Scientist: The target is a DUF5333 domain-containing protein from Rhodobacterales: MFRLTQIALALSLTVTAGMAQALPPLGDNPRVRAEFLSAAVGDEIRKNCPTISARFFRVMARAKELEDYALSLGYTKDDITRMRKDPANKAELKRLRDTYLAQNGVTPGDAESYCRLGLAEIEKNSLTGWLLRAN

The starting nanobody, numbered sequentially along its chain, is: QVQLVETGGGSVQAGDSLTLSCAASERPTSNNTLGWYRQVPGKEREPVAALQVINDSTNYADSVEGRFTISRDNAKNTMYLRMSSLKPEDTAVYYCAAHVPDTLPWWETYWGQGTQVTVSS

Modelled complex:
């Protein structure tokens, strides 16, 4: 009844299940990191440039798409919450955001430098710029 | 934890106006975004209107733009949704929300319990 082929299929299923248990930390996912960075840069721009605001419903739609992406990879909503609230992930995102801002000519306390970056991002239609609106 | 309570829902006729109120337990900070959402049974909750506290910038869903106005009264910690020219398609449970930044870009969202709006032909 149980032939070598059935035993091999059972072993294959076991290996597949074992591989599914070893999901990498969601905070290391390249798409998650890139999209978080874009949103964090955009949020800093809208807070410091009075003539730029967020396209908030685009922000929400993109966050939903990213959540669905994580779910499609096998992460749970609890995994997503844990990744968001991890102090190490928060600190790294802030460092990456501040590095990007500095590399692109932003000076803390100088609203005009934030506005220049925001307008440049909008003009080139980067993900950051797609989330923003100039007034 | 921000607590939100909606009032002002009810049954009205098409073409009528209705104003929803949302009382908040805490004064919003400049980084917050305030919002109204609605949900029809069997569908996902959808955005209706949002207001960015820092400069009162607003966003509206296409289906309500020109008919609905989001506003706030900072002294009362209250947000409003003024709905005019109501249509049967506006029938839903309406929720207010406060989007409070935690670690960007992920916002903590606090929801009210919801208030029913029913628009009859």
């Amino acid at each position: 009844m149980f032939r070598l082929t059935q035993i091999a299929l059972a072993l294959s299923l076991t290996v597949t299940a074992g591989m599914a248990q070893a999901l990498p930390p969601l905070g290391d996912n390249p798409r998650v990191r890139a999209e978080f960075l874009s949103a964090a840069v955009g949020d800093e721009i809208r807070k410091n440039c009075p003539t730029i605001s967020a396209r908030f419903f685009r922000v929400m739609a993109r966050a939903k798409e990213l959540e669905d992406y994580a779910l499609s990879l096998g992460y749970t909503k609890d995994d997503i919450t844990r990744m968001r609230k991890d102090p190490a992930n928060k600190a790294e995102l802030k460092r990456l955001r501040d590095t990007y801002l500095a590399q692109n000519g932003v000076t803390p306390g100088d609203a005009e430098s934030y506005c220049r970056l925001g307008l440049a991002e909008i003009e080139k239609n980067s993900l950051t710029g797609w989330l923003l609106r100039a007034n | 934890q921000v607590q939100l309570v909606e009032t002002g829902g009810g049954s009205v006729q098409a073409g009528d106006s209705l104003t929803l109120s949302c009382a908040a337990s805490e004064r919003p900070t400049s980084n917050n975004t305030l919002g109204w959402y609605r949900q029809v049974p069997g569908k996902e909750r959808e955005p209706v209107a949002a207001l960015q506290v820092i400069n009162d910038s607003t966003n509206y869903a296409d289906s309500v733009e020109g008919r609905f106005t989001i506003s706030r009264d900072n002294a009362k910690n209250t947000m409003y949704l003024r709905m005019s020219s109501l249509k049967p398609e506006d029938t839903a449970v309406y929720y207010c929300a406060a989007h409070v930044p935690d670690t960007l870009p992920w916002w903590e969202t606090y929801w009210g319990q919801g208030t029913q709006v029913t628009v009859s032909s």

Colleague: All structures and interface effects here are computed predictions, not measurements.

Scientist: In the binder's CDR2, Gln52 hydrogen-bonds to the backbone of target Ala54. What does Gln52→Glu do?

Colleague: It scores below the starting design, which remains our template. Glutamate keeps that bond and adds contact with target Ser53, so the contacts don't explain the drop.

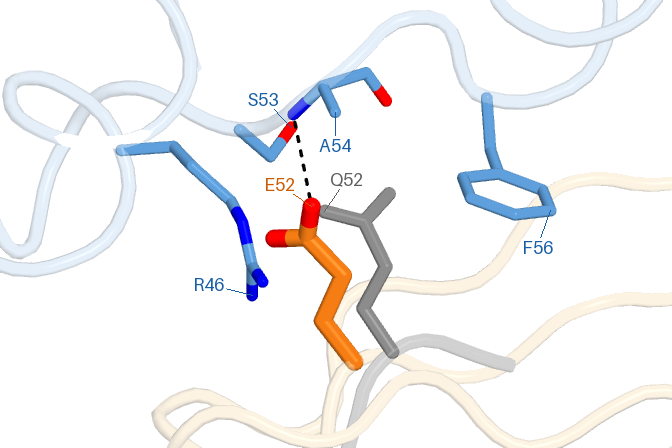
Gln52→Glu near target Arg46, Ser53, Ala54 and Phe56, with the old side chain gray, the new one orange and the target blue. Dashes in these pictures mark polar contacts in a single prediction; the description keeps to bonds found in a majority of the models.

Scientist: Asp102 in CDR3 forms a salt bridge with target Lys90. How about Asp102→Glu?

Colleague: It scores level with the template. Glutamate pairs with target Arg84 and Lys85 instead, while binder Glu108 loses its bridge to Lys85, so the gains and losses may cancel.

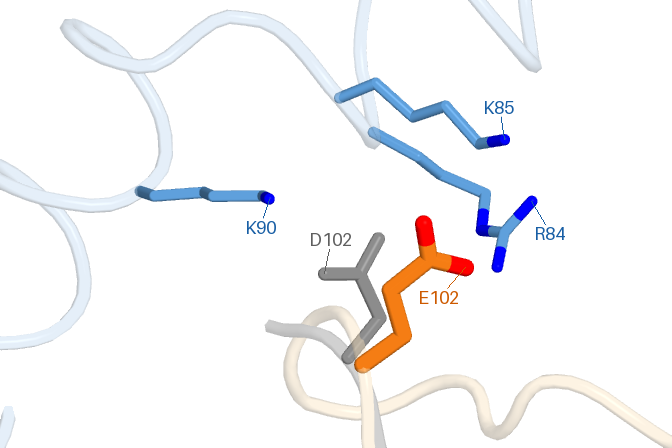
Asp102→Glu beside target Arg84, Lys85 and Lys90.

Scientist: And Ile54→Glu with Leu104→Met? The CDR2 isoleucine rests against target Lys47, the CDR3 leucine against target Asp43.

Colleague: That candidate is predicted to bind worse. Glu54 trades the Lys47 contact for a salt bridge to target Arg46, and Met104 reaches target Ala40 as well as Asp43. The bridge may not repay the lost packing, though either mutation could be responsible.

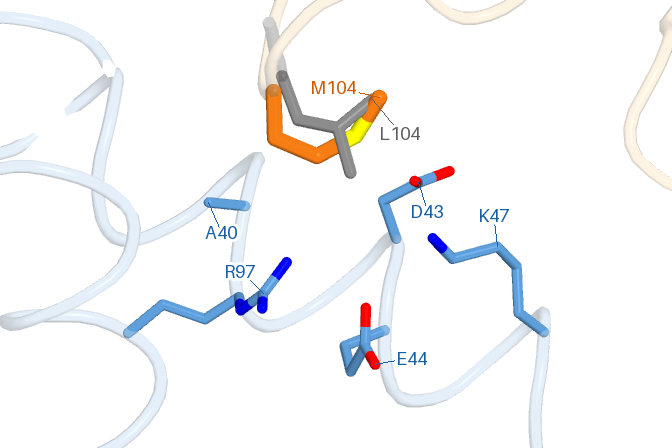
Leu104→Met near target Ala40, Asp43 and Lys47.

Scientist: Asn59 in CDR2 touches target Phe57, and Trp107 in CDR3 touches target Phe56. What about Asn59→Glu with Trp107→Phe?

Colleague: The pair is predicted to strengthen binding and becomes the template. Glu59 lies against target Arg55 and Phe57 and hydrogen-bonds to the backbone of Phe56 and Phe57. Phe107 keeps Phe56 and adds target Val59, while binder Thr103 gains target Phe36 and Arg84. Backbone anchoring and a closer hydrophobic fit could both contribute.

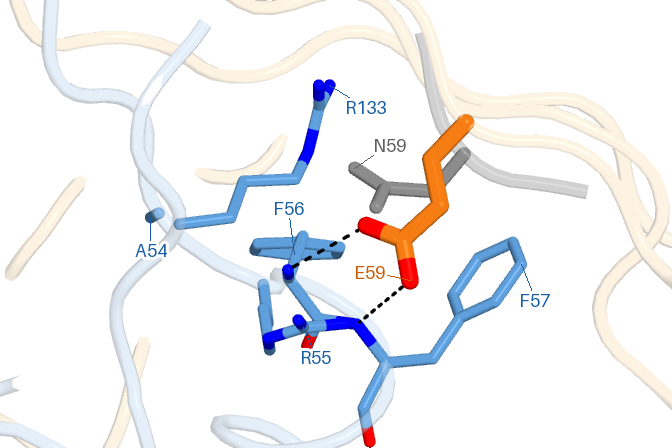
Asn59→Glu beside target Arg55, Phe56 and Phe57.

Scientist: Binder Asp102 now bridges target Arg84 and Lys90. How does Asp102→Glu fare here?

Colleague: Predicted binding is about the same, so Asp102 stays. Glutamate pairs with Arg84 and Lys85, and binder Pro105 loses target Arg62. This basic patch seems to offer interchangeable partners.

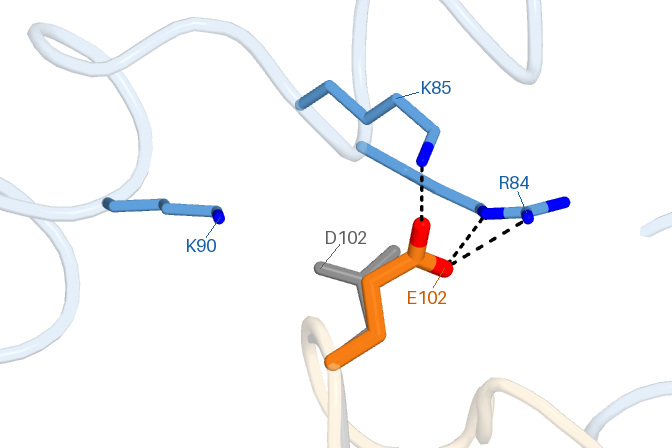
Asp102→Glu among target Arg84, Lys85 and Lys90.

Scientist: Suppose Asp102→Ser replaces that bridging residue, and Phe107→Leu replaces the ring against target Phe56 and Val59?

Colleague: The candidate ties with the template, which stays. Ser102 has no consistent partner, and Leu107 keeps only Phe56. Binder Tyr37 also loses target Met60, and binder Thr103 loses Arg84. The salt bridges at 102 may be worth little, perhaps because water competes for exposed charges.

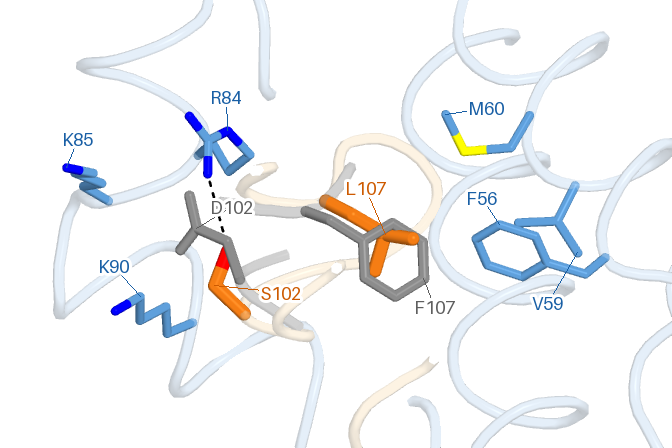
Phe107→Leu and Asp102→Ser with target Phe56, Val59, Arg84 and Lys90.

Scientist: Thr33 in CDR1 sits against target Phe56. What happens with Thr33→Val?

Colleague: It makes no appreciable difference to the prediction and isn't kept. Similarly shaped valine holds the same contact, suggesting the hydroxyl is dispensable. Elsewhere, binder Asp102 gains target Lys85 and binder Phe107 loses target Val59.

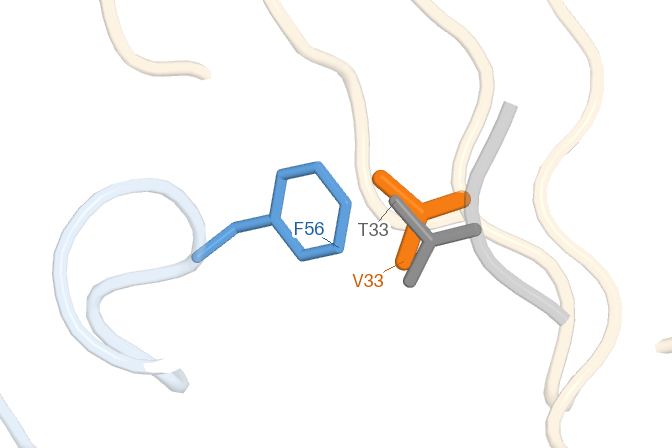
Thr33→Val beside target Phe56.

Scientist: What about Thr33→Ile at that Phe56 contact, with Asp102→Glu at the bridges to target Arg84 and Lys90?

Colleague: This candidate scores above the template and replaces it. Ile33 touches target Arg46 as well as Phe56, and binder Asn31 gains target Lys47. Glu102 only grazes Lys85 and Lys90, and some CDR3 contacts disappear. Since Glu102 alone changed little, isoleucine's longer reach is a plausible cause, though it isn't tested alone.

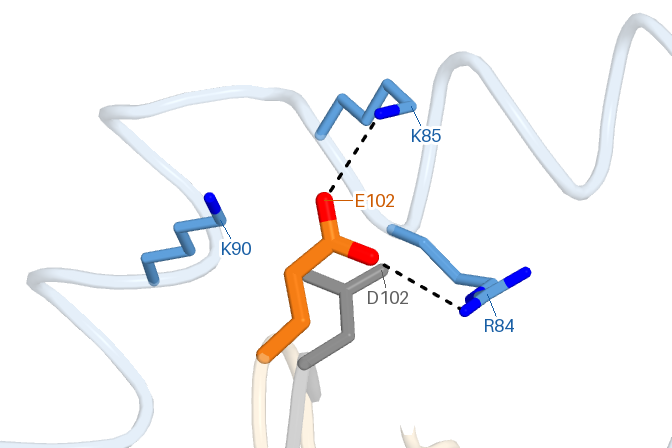
Asp102→Glu near target Arg84, Lys85 and Lys90.

Scientist: Take Gln52→Val with Pro105→Phe. The glutamine bonds to target Ala54's backbone, and the CDR3 proline touches target Phe36 and Ala39.

Colleague: Together they are predicted to weaken binding. Val52 loses the hydrogen bond and merely brushes target Arg46. Phe105 keeps proline's partners and adds target Glu35, Val59, Arg62, Ala63, Leu66 and Leu131. The loss at 52 may outweigh that packing, but this pair alone can't tell us.

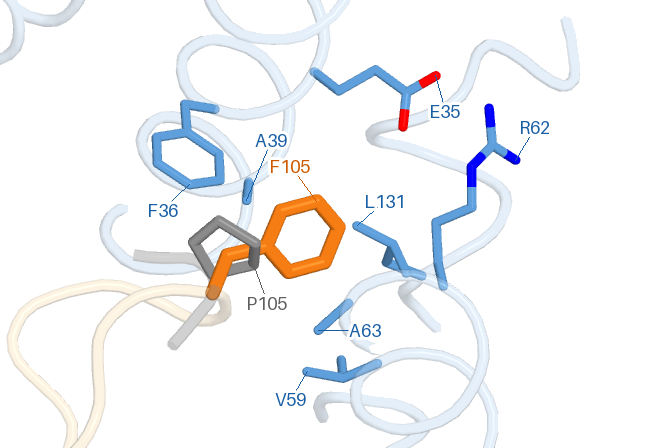
Pro105→Phe among target Glu35, Phe36, Ala39, Val59, Arg62, Ala63 and Leu131.

Scientist: Binder Ile54 leans on target Lys47. What does Ile54→Tyr do?

Colleague: It is less likely to bind, by the model. Tyrosine keeps Lys47 and adds target Pro50, so the contacts offer no clear reason. Isoleucine's compact shape may simply fit better.

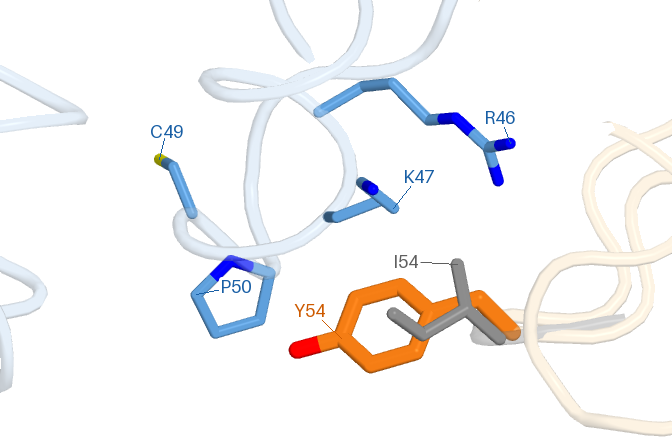
Ile54→Tyr near target Lys47 and Pro50.

Scientist: How about Leu104→Ile with Trp106→Phe in CDR3? The leucine touches target Ala39, Ala40 and Asp43, the tryptophan target Phe36 and Arg84.

Colleague: They score about even with the template and aren't adopted. Ile104 touches Ala40 and target Arg97, Phe106 keeps tryptophan's partners, and binder Pro105 loses Phe36. These conservative swaps seem to rearrange packing without improving it.

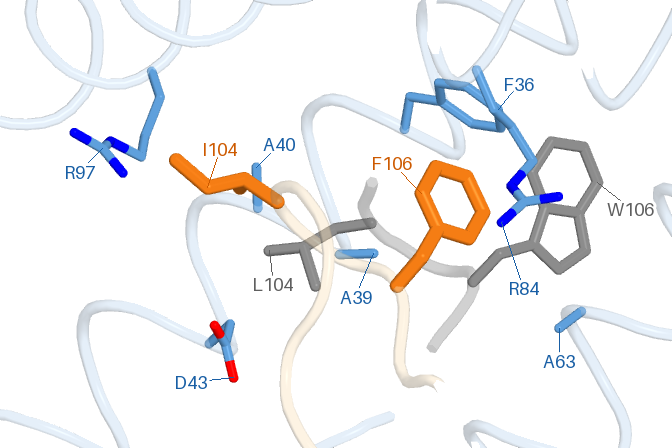
Leu104→Ile and Trp106→Phe near target Phe36, Ala40, Arg84 and Arg97.

Scientist: Ile33 touches target Arg46 and Phe56, and Asn55 in CDR2 hydrogen-bonds to target Ser53. What about Ile33→Pro with Asn55→Leu?

Colleague: The candidate scores far below the template. Pro33 keeps only Phe56, and Leu55 touches Ser53 without bonding. Binder Asn31 loses its backbone bond to Arg46 and its contact with target Lys47, and binder Tyr37 loses target Met60. Proline may distort CDR1, but the lost bond at 55 could matter too.

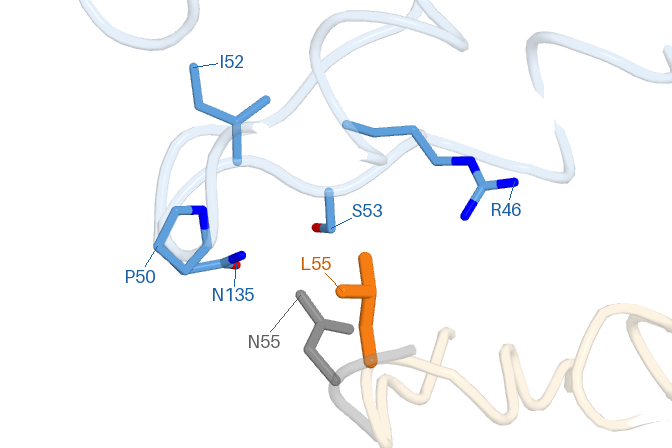
Asn55→Leu near target Pro50, Ile52 and Ser53.

Scientist: And Pro105→Phe by itself, replacing the proline against target Phe36 and Ala39?

Colleague: It is predicted to bind better and becomes the template. The ring again reaches target Glu35, Val59, Arg62, Ala63, Leu66 and Leu131, apparently filling a largely hydrophobic pocket between helices that proline cannot fill. That points to Gln52→Val as the liability in the earlier pair.

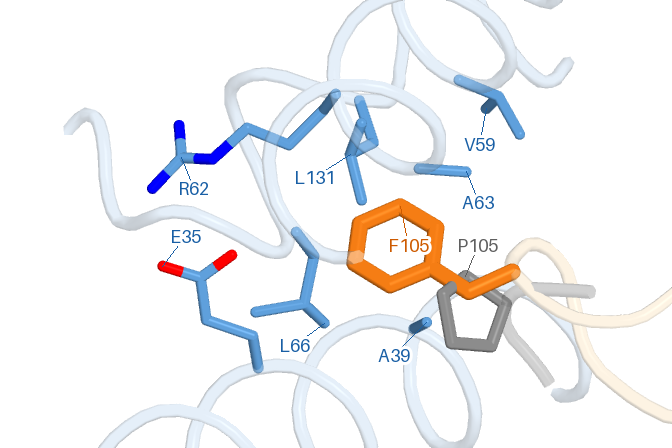
Pro105→Phe among target Glu35, Ala39, Val59, Arg62, Ala63, Leu66 and Leu131.

Scientist: Next door, binder Trp106 now touches just target Arg84. What does Trp106→Ser do?

Colleague: The candidate is more likely to bind, by the model, so the template takes serine. It hardly contacts Arg84, and no new interaction explains the gain. Perhaps a smaller neighbour lets the loop settle around Phe105.

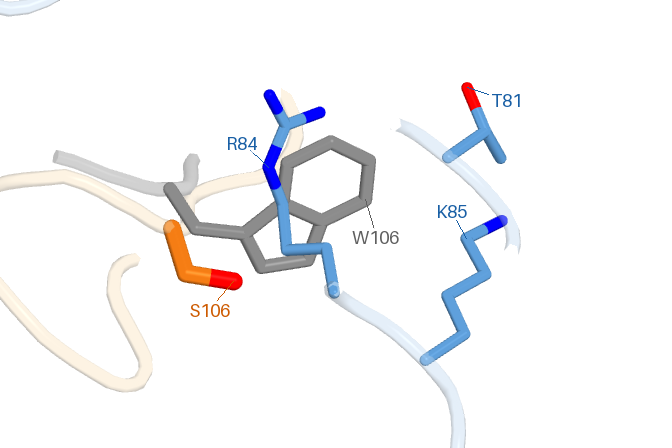
Trp106→Ser near target Thr81, Arg84 and Lys85.

Scientist: Binder Glu102 now pairs with target Lys90. What if Glu102→Arg reverses the charge?

Colleague: The prediction hardly moves, and glutamate stays. Arginine hydrogen-bonds to target Arg84's backbone and lies against Lys90 despite their like charges. As with serine earlier, an acid seems optional here.

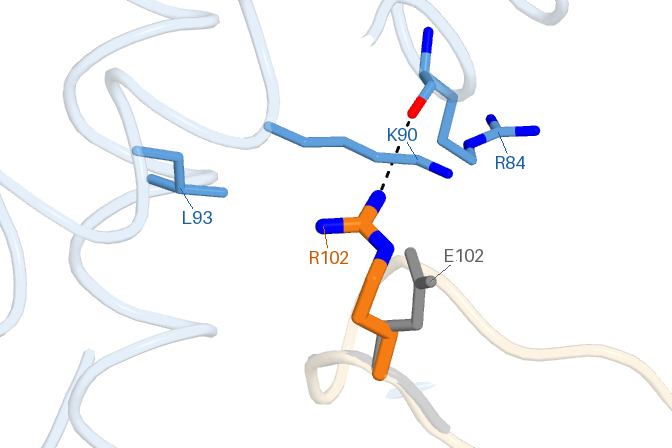
Glu102→Arg near target Arg84, Lys90 and Leu93.

Scientist: Consider Asn55→Gly with Phe105→Ala. The asparagine bonds to target Ser53 and Pro50's backbone, and the phenylalanine occupies the pocket between helices.

Colleague: Predicted binding weakens. Gly55 has no lasting contact, Ala105 keeps only target Phe36, and binder Ser57 loses its bonds to target Ser53 and Arg133. Binder Ser106 and Glu108 gain polar links to target Arg84, apparently too little to offset an emptied pocket and a loosened CDR2.

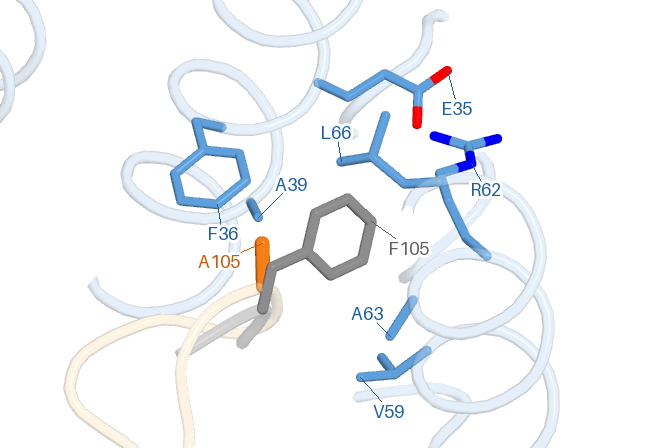
Phe105→Ala among target Phe36, Ala39, Val59, Ala63 and Leu66.

Scientist: Glu108 in CDR3 forms a salt bridge with target Lys85. What about Glu108→Asp?

Colleague: It scores much like the template, which stays. The shorter acid only skims target Arg84 and Lys85, suggesting this bridge also contributes little.

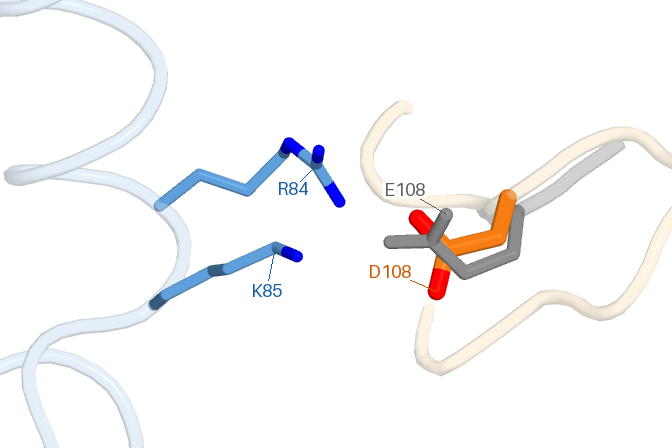
Glu108→Asp near target Arg84 and Lys85.

Scientist: Which design comes out best overall?

Colleague: The one carrying Thr33→Ile, Asn59→Glu, Asp102→Glu, Pro105→Phe, Trp106→Ser and Trp107→Phe. It scores far above the start, with a confidently predicted interface: QVQLVETGGGSVQAGDSLTLSCAASERPTSNNILGWYRQVPGKEREPVAALQVINDSTEYADSVEGRFTISRDNAKNTMYLRMSSLKPEDTAVYYCAAHVPETLFSFETYWGQGTQVTVSS

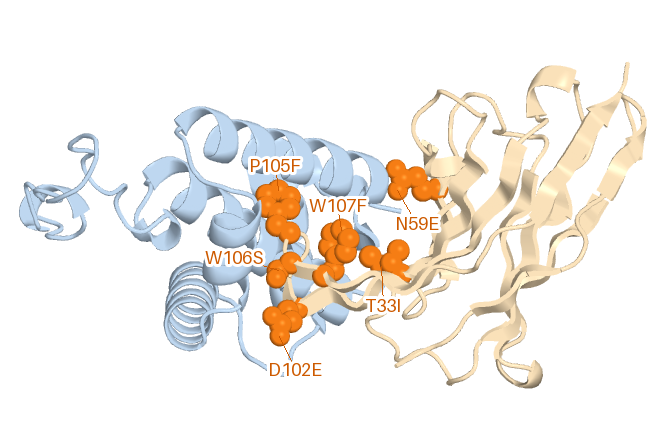
The final complex, with the target pale blue, the binder pale orange and side chains that differ from the start as orange spheres.

Scientist: So what does this target want from a binder?

Colleague: The predictions favor phenylalanine at binder position 105, in the pocket lined by target Phe36, Ala39, Val59, Ala63, Leu66 and Leu131, with a small serine beside it at 106. They also favor hydrophobic cover for target Phe56 from Ile33 and Phe107, and Glu59 bonding to the backbone of target Phe56 and Phe57, although those mutations each arrived in a pair.

In CDR2, they favor keeping Gln52 and Asn55 for hydrogen bonds around target Ser53 and Ala54, and Ile54 against target Lys47. Salt bridges from binder positions 102 and 108 appear to matter little. Avoid glutamate or valine at 52 and tyrosine at 54. On the evidence of pairs alone, be wary of proline at 33, glutamate at 54, methionine at 104, alanine at 105, and leucine or glycine at 55.